Target, the enamine deaminase RidA: MPLLRKQYPDIAPAGPTYSRSVIAGNMMFISGCTARGTDSQGKSMLEQLDVTLGRLVAVAAAEGAGPGSFAKITCFVTSIADYQLDSDRLEELFATHFQEEYPANSLIEISALAEPGLDVEVEAVVILE

Starting design, a 63-residue minibinder: KLVVVISQMKDGKYNVNLALTREDENGKTSQKFSVGIIDKLTEEYIESLRAKGDVTIYIFRRR

Structure prediction before any mutation:
Amino acid sequence: MPLLRKQYPDIAPAGPTYSRSVIAGNMMFISGCTARGTDSQGKSMLEQLDVTLGRLVAVAAAEGAGPGSFAKITCFVTSIADYQLDSDRLEELFATHFQEEYPANSLIEISALAEPGLDVEVEAVVILE
Amino acid sequence: KLVVVISQMKDGKYNVNLALTREDENGKTSQKFSVGIIDKLTEEYIESLRAKGDVTIYIFRRR
Repeated sequence: MPLLRKQYPDIAPAGPTYSRSVIAGNMMFISGCTARGTDSQGKSMLEQLDVTLGRLVAVAAAEGAGPGSFAKITCFVTSIADYQLDSDRLEELFATHFQEEYPANSLIEISALAEPGLDVEVEAVVILE
Repeated sequence: KLVVVISQMKDGKYNVNLALTREDENGKTSQKFSVGIIDKLTEEYIESLRAKGDVTIYIFRRR
């Protein structure tokens, strides 16, 4: 089974050491997205999360998959306290982006991300039809 | 370039994600990403998006 490796420069930045997505059959693996290069870089974690989830959804959409096709995400945050600071907003973000059809999720606190001002990164696995 | 993803929500409203990528005269790119909710998805609304120029639109309705 050949792997398809893609970049989506109109949705998220490309980098020299990764594919934005790798597709194996009906499984789509999306490299961690952040708020890099957007107005939200350097803003609050939940503002960054909003853009980050939107990017993931848009990358999946480019392969014909809607928000309900997300099987798994992993959230890497620089502060769980900041992630949970406004629980109502957090719930709203997830409900909005995933249309209440939530993927499996892990939340992990990390010391840093690749660029200054980044506080959240989310990778995903999507099931394609 | 504008990429738009429209997804129907459980209450029948629509989530709209917009990614606008611009390139300046020096080849430097920037991106604005915005999210919002609209009550109805009309042909008039869709045409208003297309009128913005180079636009790709993905639409997902609930099953």

The site comprised the target's helical residues from Asp50 to Ala62 and at Thr96 and His97, bordered by loops around Asp10, Asp39, Gly66 and Gln99. The binder faced it with four strands. Binder Val5, Tyr58 and Phe60 gathered around target Ala61, binder Phe33 lay against target Val51, Gly54 and Arg55, and several basic side chains paired with acidic residues in the target's loops.

Every structure, contact and outcome described here was computed, and none was measured. Replacements always refer to the binder, and the residues they touched belong to the target unless marked otherwise.

The first candidate changed asparagine 17 to tyrosine, glutamine 31 to lysine and phenylalanine 60 to tyrosine. The asparagine had grazed Gly54, Val57 and His97, the glutamine had hydrogen-bonded to Arg55 and the backbone of Asp10 and Ile11, and the phenylalanine had covered Ala61 and Gly64 to Gly66. The set was predicted to weaken binding, and the starting design stayed the running best. No reliable complex emerged to explain this, although a lysine near target Arg55 may have been repelled.

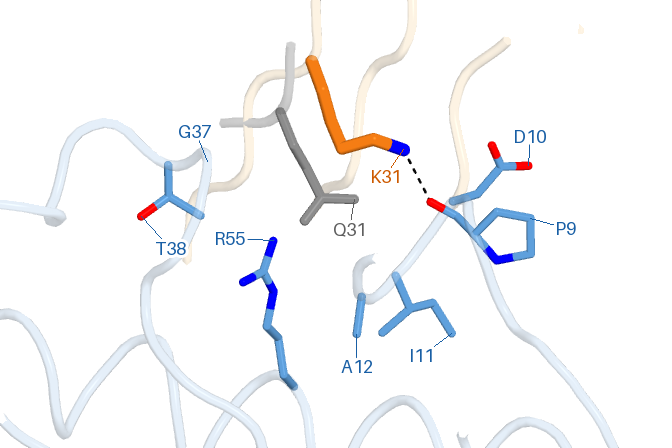
Glutamine 31 to lysine near target Asp10, Ile11 and Arg55, with the old side chain gray, the new one orange and target residues blue. Here and below, any dashes link polar atoms that lie close in one sampled model; the text counts only contacts that most of the models share.

Next came serine 30 to threonine and valine 35 to arginine. The serine had no lasting contact, and the valine had rested on His97. This candidate was far superior by the score and became the running best. The arginine formed salt bridges with Asp50 and Glu92 and a hydrogen bond to Thr96, while the threonine only brushed Gly37. Reaching those acids probably drove the gain, despite the like charge of target Arg89 nearby, but neither replacement was tried alone.

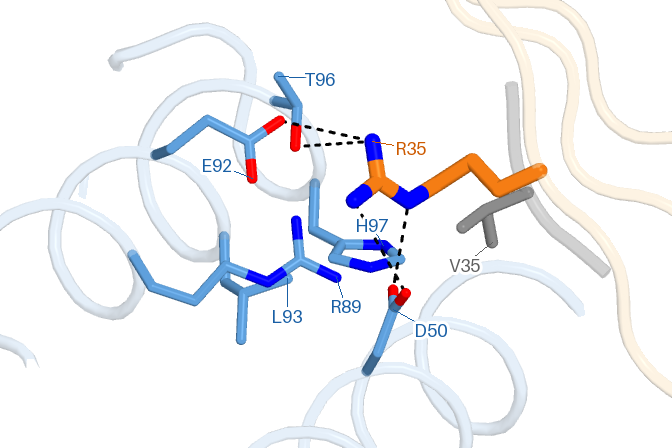
Valine 35 to arginine among target Asp50, Arg89, Glu92, Thr96 and His97.

Arginine 35 to tryptophan was then paired with arginine 62 to leucine. The former had bridged Asp50 and Glu92, and the latter had bonded to the Gln99 backbone. The result was expected to be a much weaker binder and was dropped. It could not be placed on the target with confidence, so the loss of two positive charges facing acidic surface is only a plausible cause.

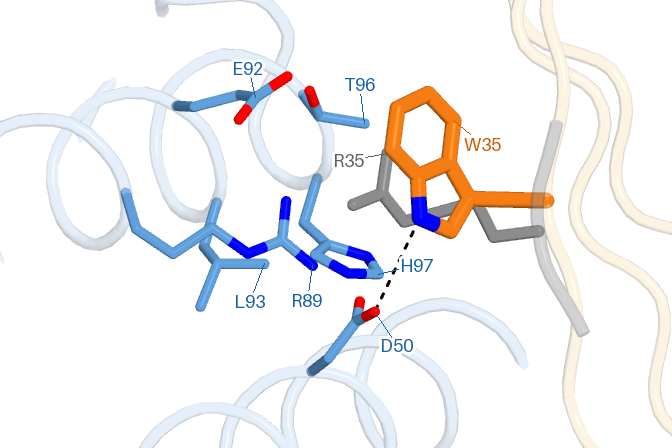
Arginine 35 to tryptophan near target Asp50, Glu92 and Thr96.

Another candidate took glutamine 8 to leucine, arginine 35 to asparagine and tyrosine 58 to serine. These had, respectively, grazed Gln99, paired with Asp50 and Glu92, and covered Ala61 and Ala62. It was far inferior by the score. The leucine still grazed Gln99, but the asparagine scarcely reached Asp50 and the serine scarcely reached Ala61. Shortening both side chains likely cost charge pairing and nonpolar burial together.

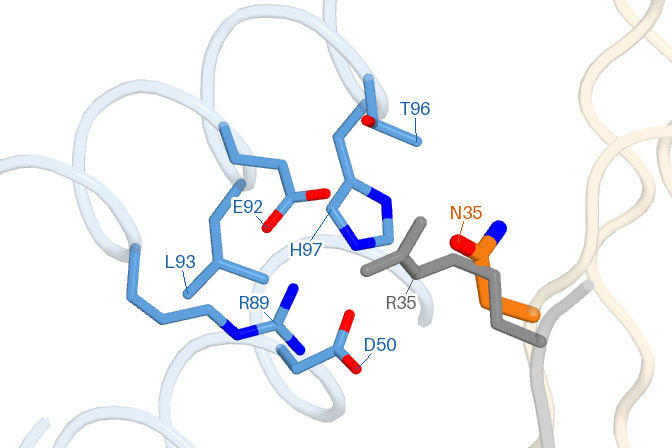
Arginine 35 to asparagine near target Asp50, Thr96 and His97.

Serine 7 to valine, glutamine 31 to phenylalanine and arginine 35 to histidine followed. The serine had touched Gln99, the glutamine had bonded to Arg55 and the Pro9 backbone, and the arginine had held its salt bridges. Together the replacements were predicted to weaken binding. The valine added Pro67, the phenylalanine spread over Asp10 to Pro13, and the histidine hydrogen-bonded to Asp50. Extra packing apparently did not repay the lost salt bridges and hydrogen bonds.

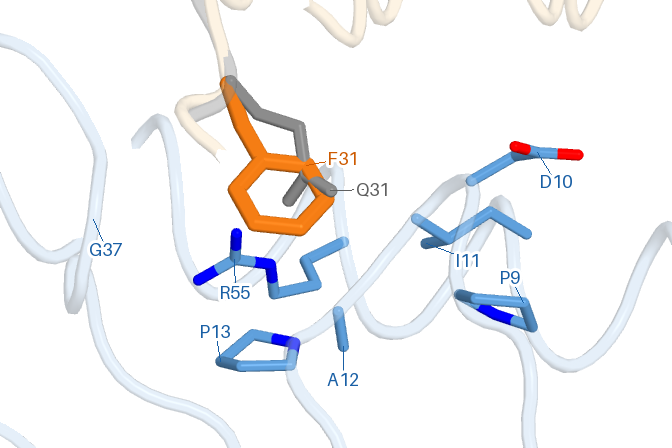
Glutamine 31 to phenylalanine beside target Pro9 to Pro13, Gly37 and Arg55.

Glutamate 23 to threonine, at a position with no steady target contact, was combined with arginine 35 to threonine, at the link to Asp50, Glu92 and Thr96. This candidate was inferior by the score. Binder Thr23 stayed clear of the target, and binder Thr35 only skimmed Asp50. With no other contacts changing, this suggested that the arginine's reach and charge mattered.

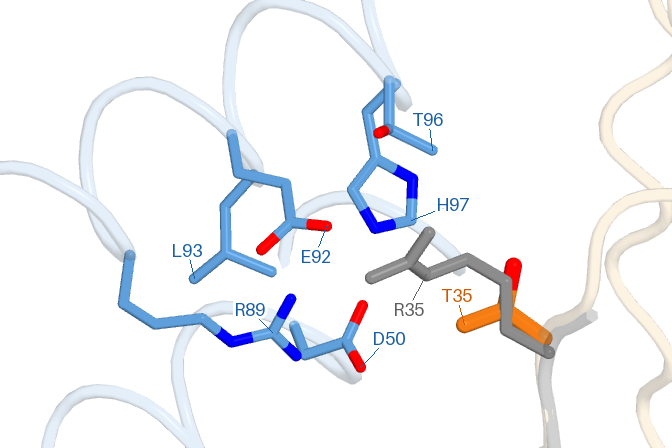
Arginine 35 to threonine near target Asp50, Glu92 and Thr96.

The next replacements were lysine 10 to threonine and phenylalanine 33 to tryptophan. The lysine had leaned on Glu100, and the phenylalanine on Thr38, Val51 and Arg55. Predicted binding was essentially unchanged, and the running best stood. The threonine hydrogen-bonded to Glu100, and the tryptophan met Ile11, Val51, Gly54 and Arg55. There seemed to be room for a larger ring, with no evident reward.

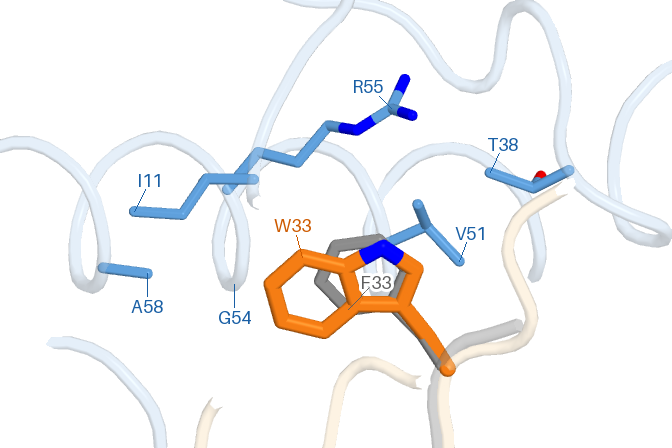
Phenylalanine 33 to tryptophan among target Ile11, Val51, Gly54 and Arg55.

Lysine 10 to asparagine came with asparagine 17 to arginine. The lysine had touched Glu100, and the original asparagine had hydrogen-bonded to the Gly54 backbone. The pair was predicted to weaken binding greatly. Binder Asn10 bonded to Glu100, but the arginine merely lay against Gly54, and binder Val3 and Val5 lost Ile11 and Ala61, respectively. A long side chain so close to the helix may have pushed the sheet out of place.

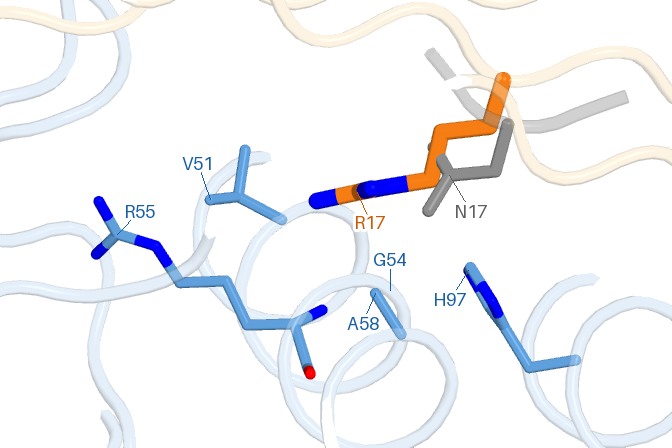
Asparagine 17 to arginine near target Gly54, Arg55 and His97.

A further candidate changed methionine 9 to leucine, threonine 30 to asparagine and tyrosine 58 to leucine. The methionine's backbone had bonded to Gln99, the threonine had brushed Gly37, and the tyrosine had spanned Ala61 and Ala62. It was expected to be a far weaker binder. Binder Leu9 moved onto Thr96, binder Asn30 stayed marginal, and binder Leu58 reached only Ala61. As with serine earlier, uncovering target Ala62 may have contributed.

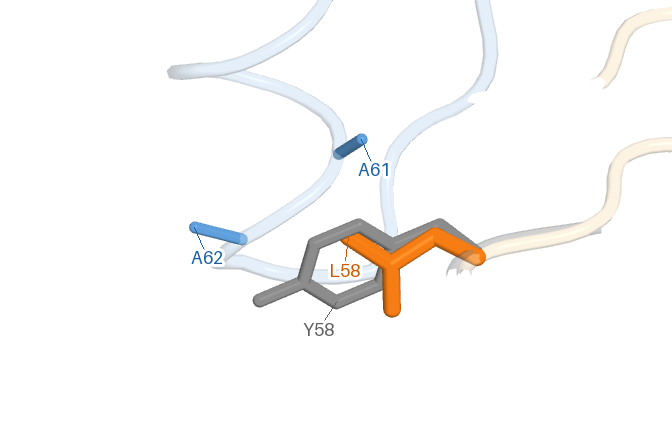
Tyrosine 58 to leucine against target Ala61 and Ala62.

Lysine 1 to arginine, asparagine 15 to histidine and arginine 62 to lysine were tried together. The old residues had, in turn, touched Asp10, grazed Thr96 and Gln99, and bonded to the Gln99 backbone. By the score, this was about level with the running best, which was retained. Binder Arg1 gained a salt bridge with Asp10 and binder His15 settled on Thr96, while binder Lys62 made no steady contact. Small gains and losses may have cancelled.

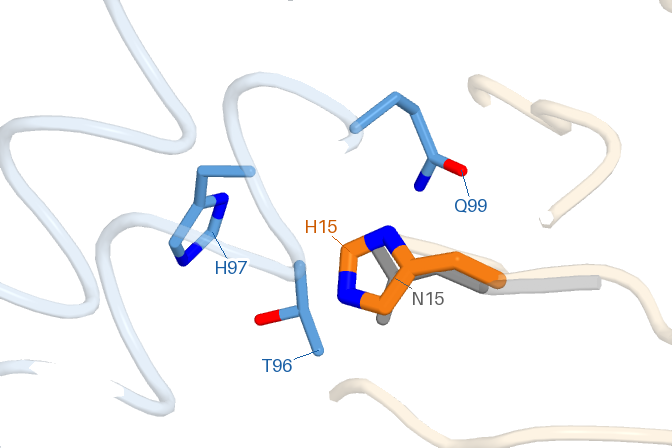
Asparagine 15 to histidine near target Thr96, His97 and Gln99.

Then came asparagine 15 to threonine, alanine 19 to leucine and phenylalanine 33 to glutamine. The asparagine had skimmed Thr96 and Gln99, the alanine had hardly reached Asp10, and the phenylalanine had pressed on Thr38, Val51 and Arg55. This candidate was expected to be a stronger binder, and all three replacements entered the running best. The threonine hydrogen-bonded to Gln99, the leucine packed against Arg55 and Ala58, and the glutamine bonded to the Val51 backbone. Each plausibly improved the fit, but their shares could not be separated.

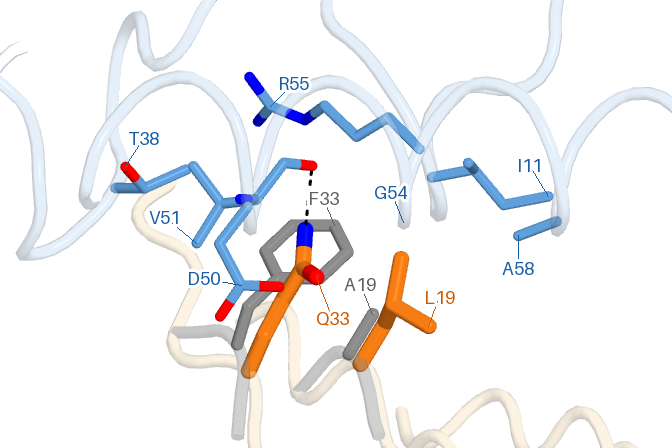
Phenylalanine 33 to glutamine and alanine 19 to leucine beside target Val51, Arg55 and Ala58.

On that background, glutamine 33 to glutamate was joined by tyrosine 58 to tryptophan. The glutamine had bonded to the Val51 backbone, and the tyrosine had covered Ala61 and Ala62. The pair was far inferior by the score. The tryptophan kept both alanines, but the glutamate lost the hydrogen bond, and binder Leu19 left Arg55 and Ala58. A carboxylate cannot donate to a backbone carbonyl, and it may also have been repelled by target Asp50.

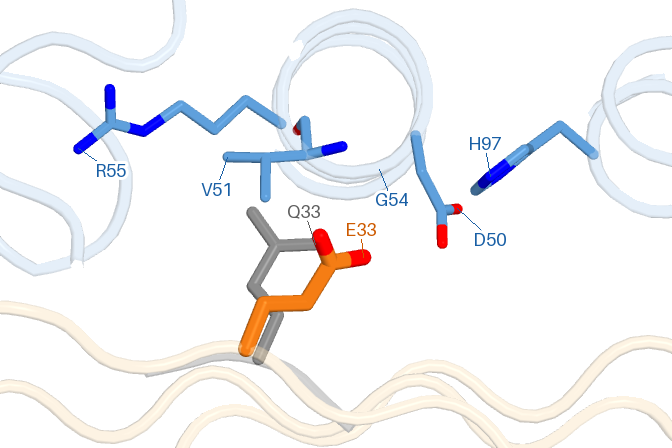
Glutamine 33 to glutamate near target Asp50, Val51 and Arg55.

The following candidate took lysine 1 to arginine, leucine 19 to phenylalanine and glutamate 43 to aspartate. The lysine had touched Asp10, the leucine had met Arg55 and Ala58, and the glutamate had sat off the interface. These were predicted to weaken binding sharply. The arginine paired with Asp10 and the phenylalanine added Gly54, so the new contacts did not explain the drop. The ring may have shifted the sheet, as binder Gln31 lost its backbone bond with Asp39, or aspartate may have unsettled the binder's helix.

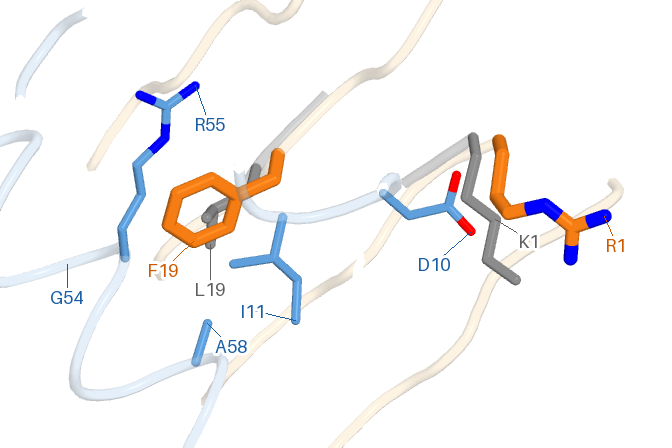
Leucine 19 to phenylalanine and lysine 1 to arginine with target Asp10, Gly54, Arg55 and Ala58.

Valine 5 to isoleucine was tried with threonine 21 to tyrosine. The valine had sat on Ala58 and Ala61, and the threonine had bonded to the Asp10 backbone. A much weaker binder was expected. The isoleucine added Val57, and the tyrosine lay on Asp10 and Ile11 without that bond. Binder Val3 and Leu19 lost their packing, suggesting that the added bulk displaced its neighbours.

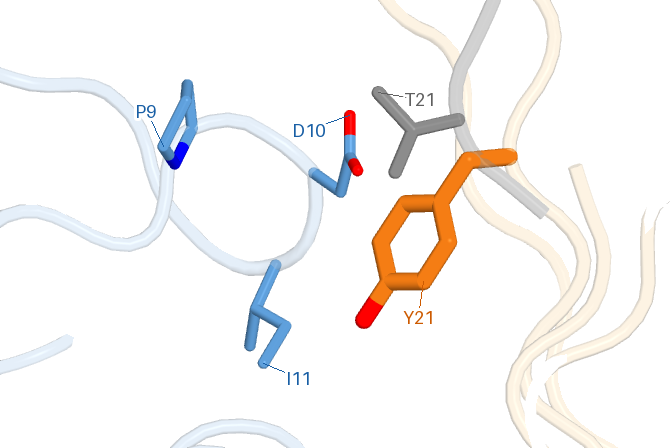
Threonine 21 to tyrosine beside target Pro9, Asp10 and Ile11.

Threonine 29 to lysine, glutamine 33 to leucine and arginine 35 to threonine came next. The threonine had grazed Gly37, the glutamine had bonded to Val51, and the arginine had paired with Asp50 while resting on His97. By the score, this was far inferior. The lysine just reached Pro9, the leucine touched Val51 and Gly54, and the new threonine made only faint contacts. Losing both polar links to the helix was the likely cost.

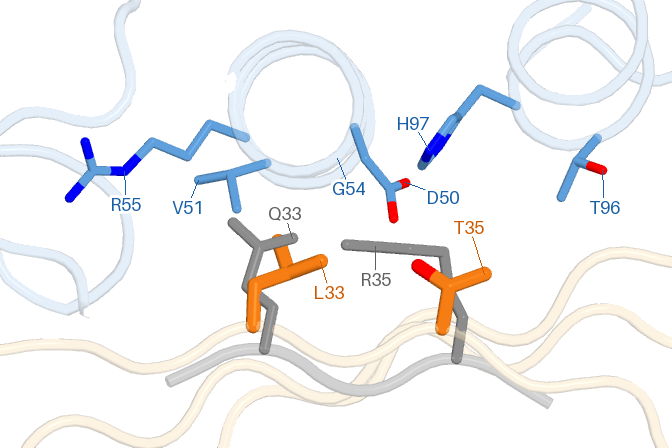
Glutamine 33 to leucine and arginine 35 to threonine near target Asp50, Val51 and His97.

Methionine 9 to alanine, at a light contact with Gln99, accompanied arginine 35 to tyrosine, at the contact with Asp50 and His97. The pair was predicted to weaken binding greatly. The alanine's backbone bonded to Gln99, and the tyrosine lay on Thr96. A neutral ring presumably could not substitute for the salt bridge to Asp50.

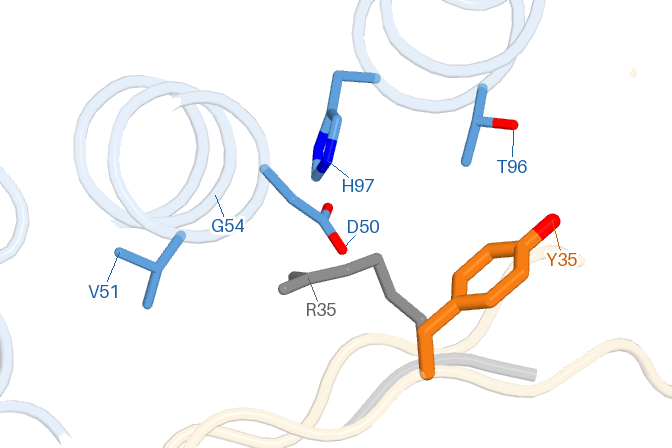
Arginine 35 to tyrosine near target Asp50, Thr96 and His97.

Another candidate changed lysine 1 to alanine, methionine 9 to glutamate and arginine 62 to methionine. These had touched Asp10, grazed Gln99 and formed a salt bridge with Glu101, respectively. It was expected to be a weaker binder. The alanine and glutamate kept similar contacts, but the new methionine lost Glu101. All three made the binder more negative, which probably suited the target's acidic loops poorly.

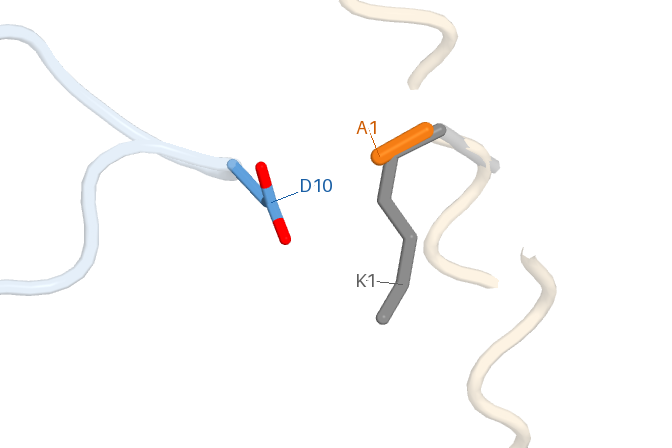
Lysine 1 to alanine beside target Asp10.

Threonine 29 to tyrosine, glutamine 31 to valine and arginine 62 to tyrosine were then combined. The threonine had skimmed Gly37, the glutamine's side chain had bonded to Arg55 and the Ile11 backbone, and the arginine had paired with Glu101. The candidate was far inferior by the score. Binder Tyr29 stayed marginal, binder Tyr62 hydrogen-bonded to Glu101, and the valine kept only the backbone pairing with Gly37 and Asp39. The missing amide and salt bridge may both have mattered.

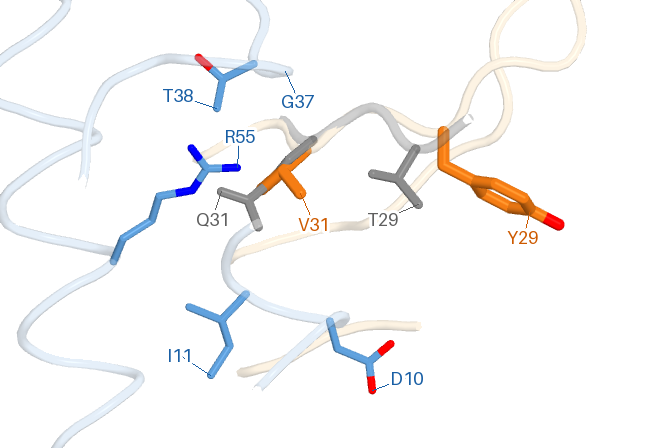
Glutamine 31 to valine and threonine 29 to tyrosine near target Ile11, Gly37 and Arg55.

Glutamine 31 to tyrosine was paired with phenylalanine 60 to leucine. The glutamine had linked Ile11, Gly37, Asp39 and Arg55, and the phenylalanine had covered Ala61 and Gly64 to Gly66. This was predicted to weaken binding. The tyrosine packed broadly along Ile11 to Pro13 and bonded to the Pro9 backbone but lost Arg55, while the leucine gave up Gly64. Again, wider packing seemed not to replace the glutamine's hydrogen bonds, though the leucine may have contributed too.

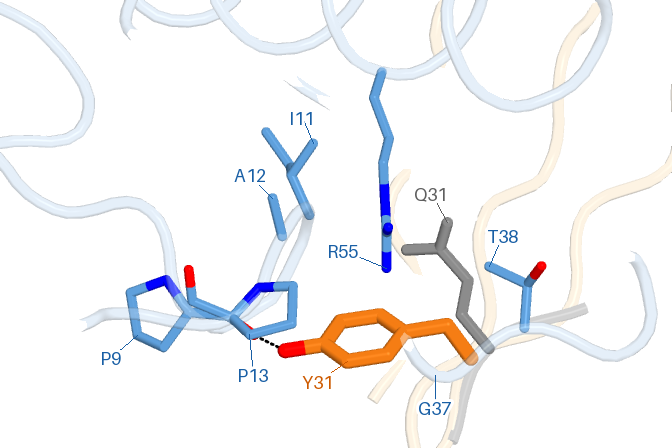
Glutamine 31 to tyrosine among target Pro9, Ile11, Pro13, Gly37 and Arg55.

The best design overall carried serine 30 to threonine and valine 35 to arginine, followed by asparagine 15 to threonine, alanine 19 to leucine and phenylalanine 33 to glutamine. It was far superior to the start by the score, and its interface was predicted with confidence.

Final design: KLVVVISQMKDGKYTVNLLLTREDENGKTTQKQSRGIIDKLTEEYIESLRAKGDVTIYIFRRR

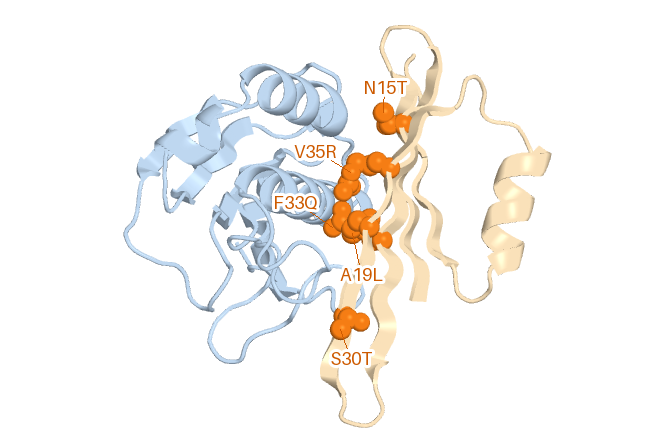
The whole final complex, with the target pale blue, the binder pale orange and side chains that differ from the start as orange spheres.

The predictions favored a polar third strand on the binder: Gln31 bonding to target Arg55 and the Ile11 backbone, Gln33 bonding to the target's Val51 backbone, and Arg35 reaching target Asp50. Every candidate that removed one of these did worse, although replacements always came in groups. Elsewhere they favored modest aliphatic side chains at binder positions 5 and 19 over target Ala58, aromatic rings at binder positions 58 and 60 over the small residues around target Ala61, and compact hydrogen-bonding residues at binder positions 15, 17 and 21.

They tolerated some variation at binder positions 1, 10 and 62, beside the target's acidic loops, but disfavored a broad shift toward negative charge. They also argued against extra bulk at binder positions 17, 19 and 21, an acid at 33, smaller side chains at 58 and 60, and trading a well-placed hydrogen bond or salt bridge for more packing.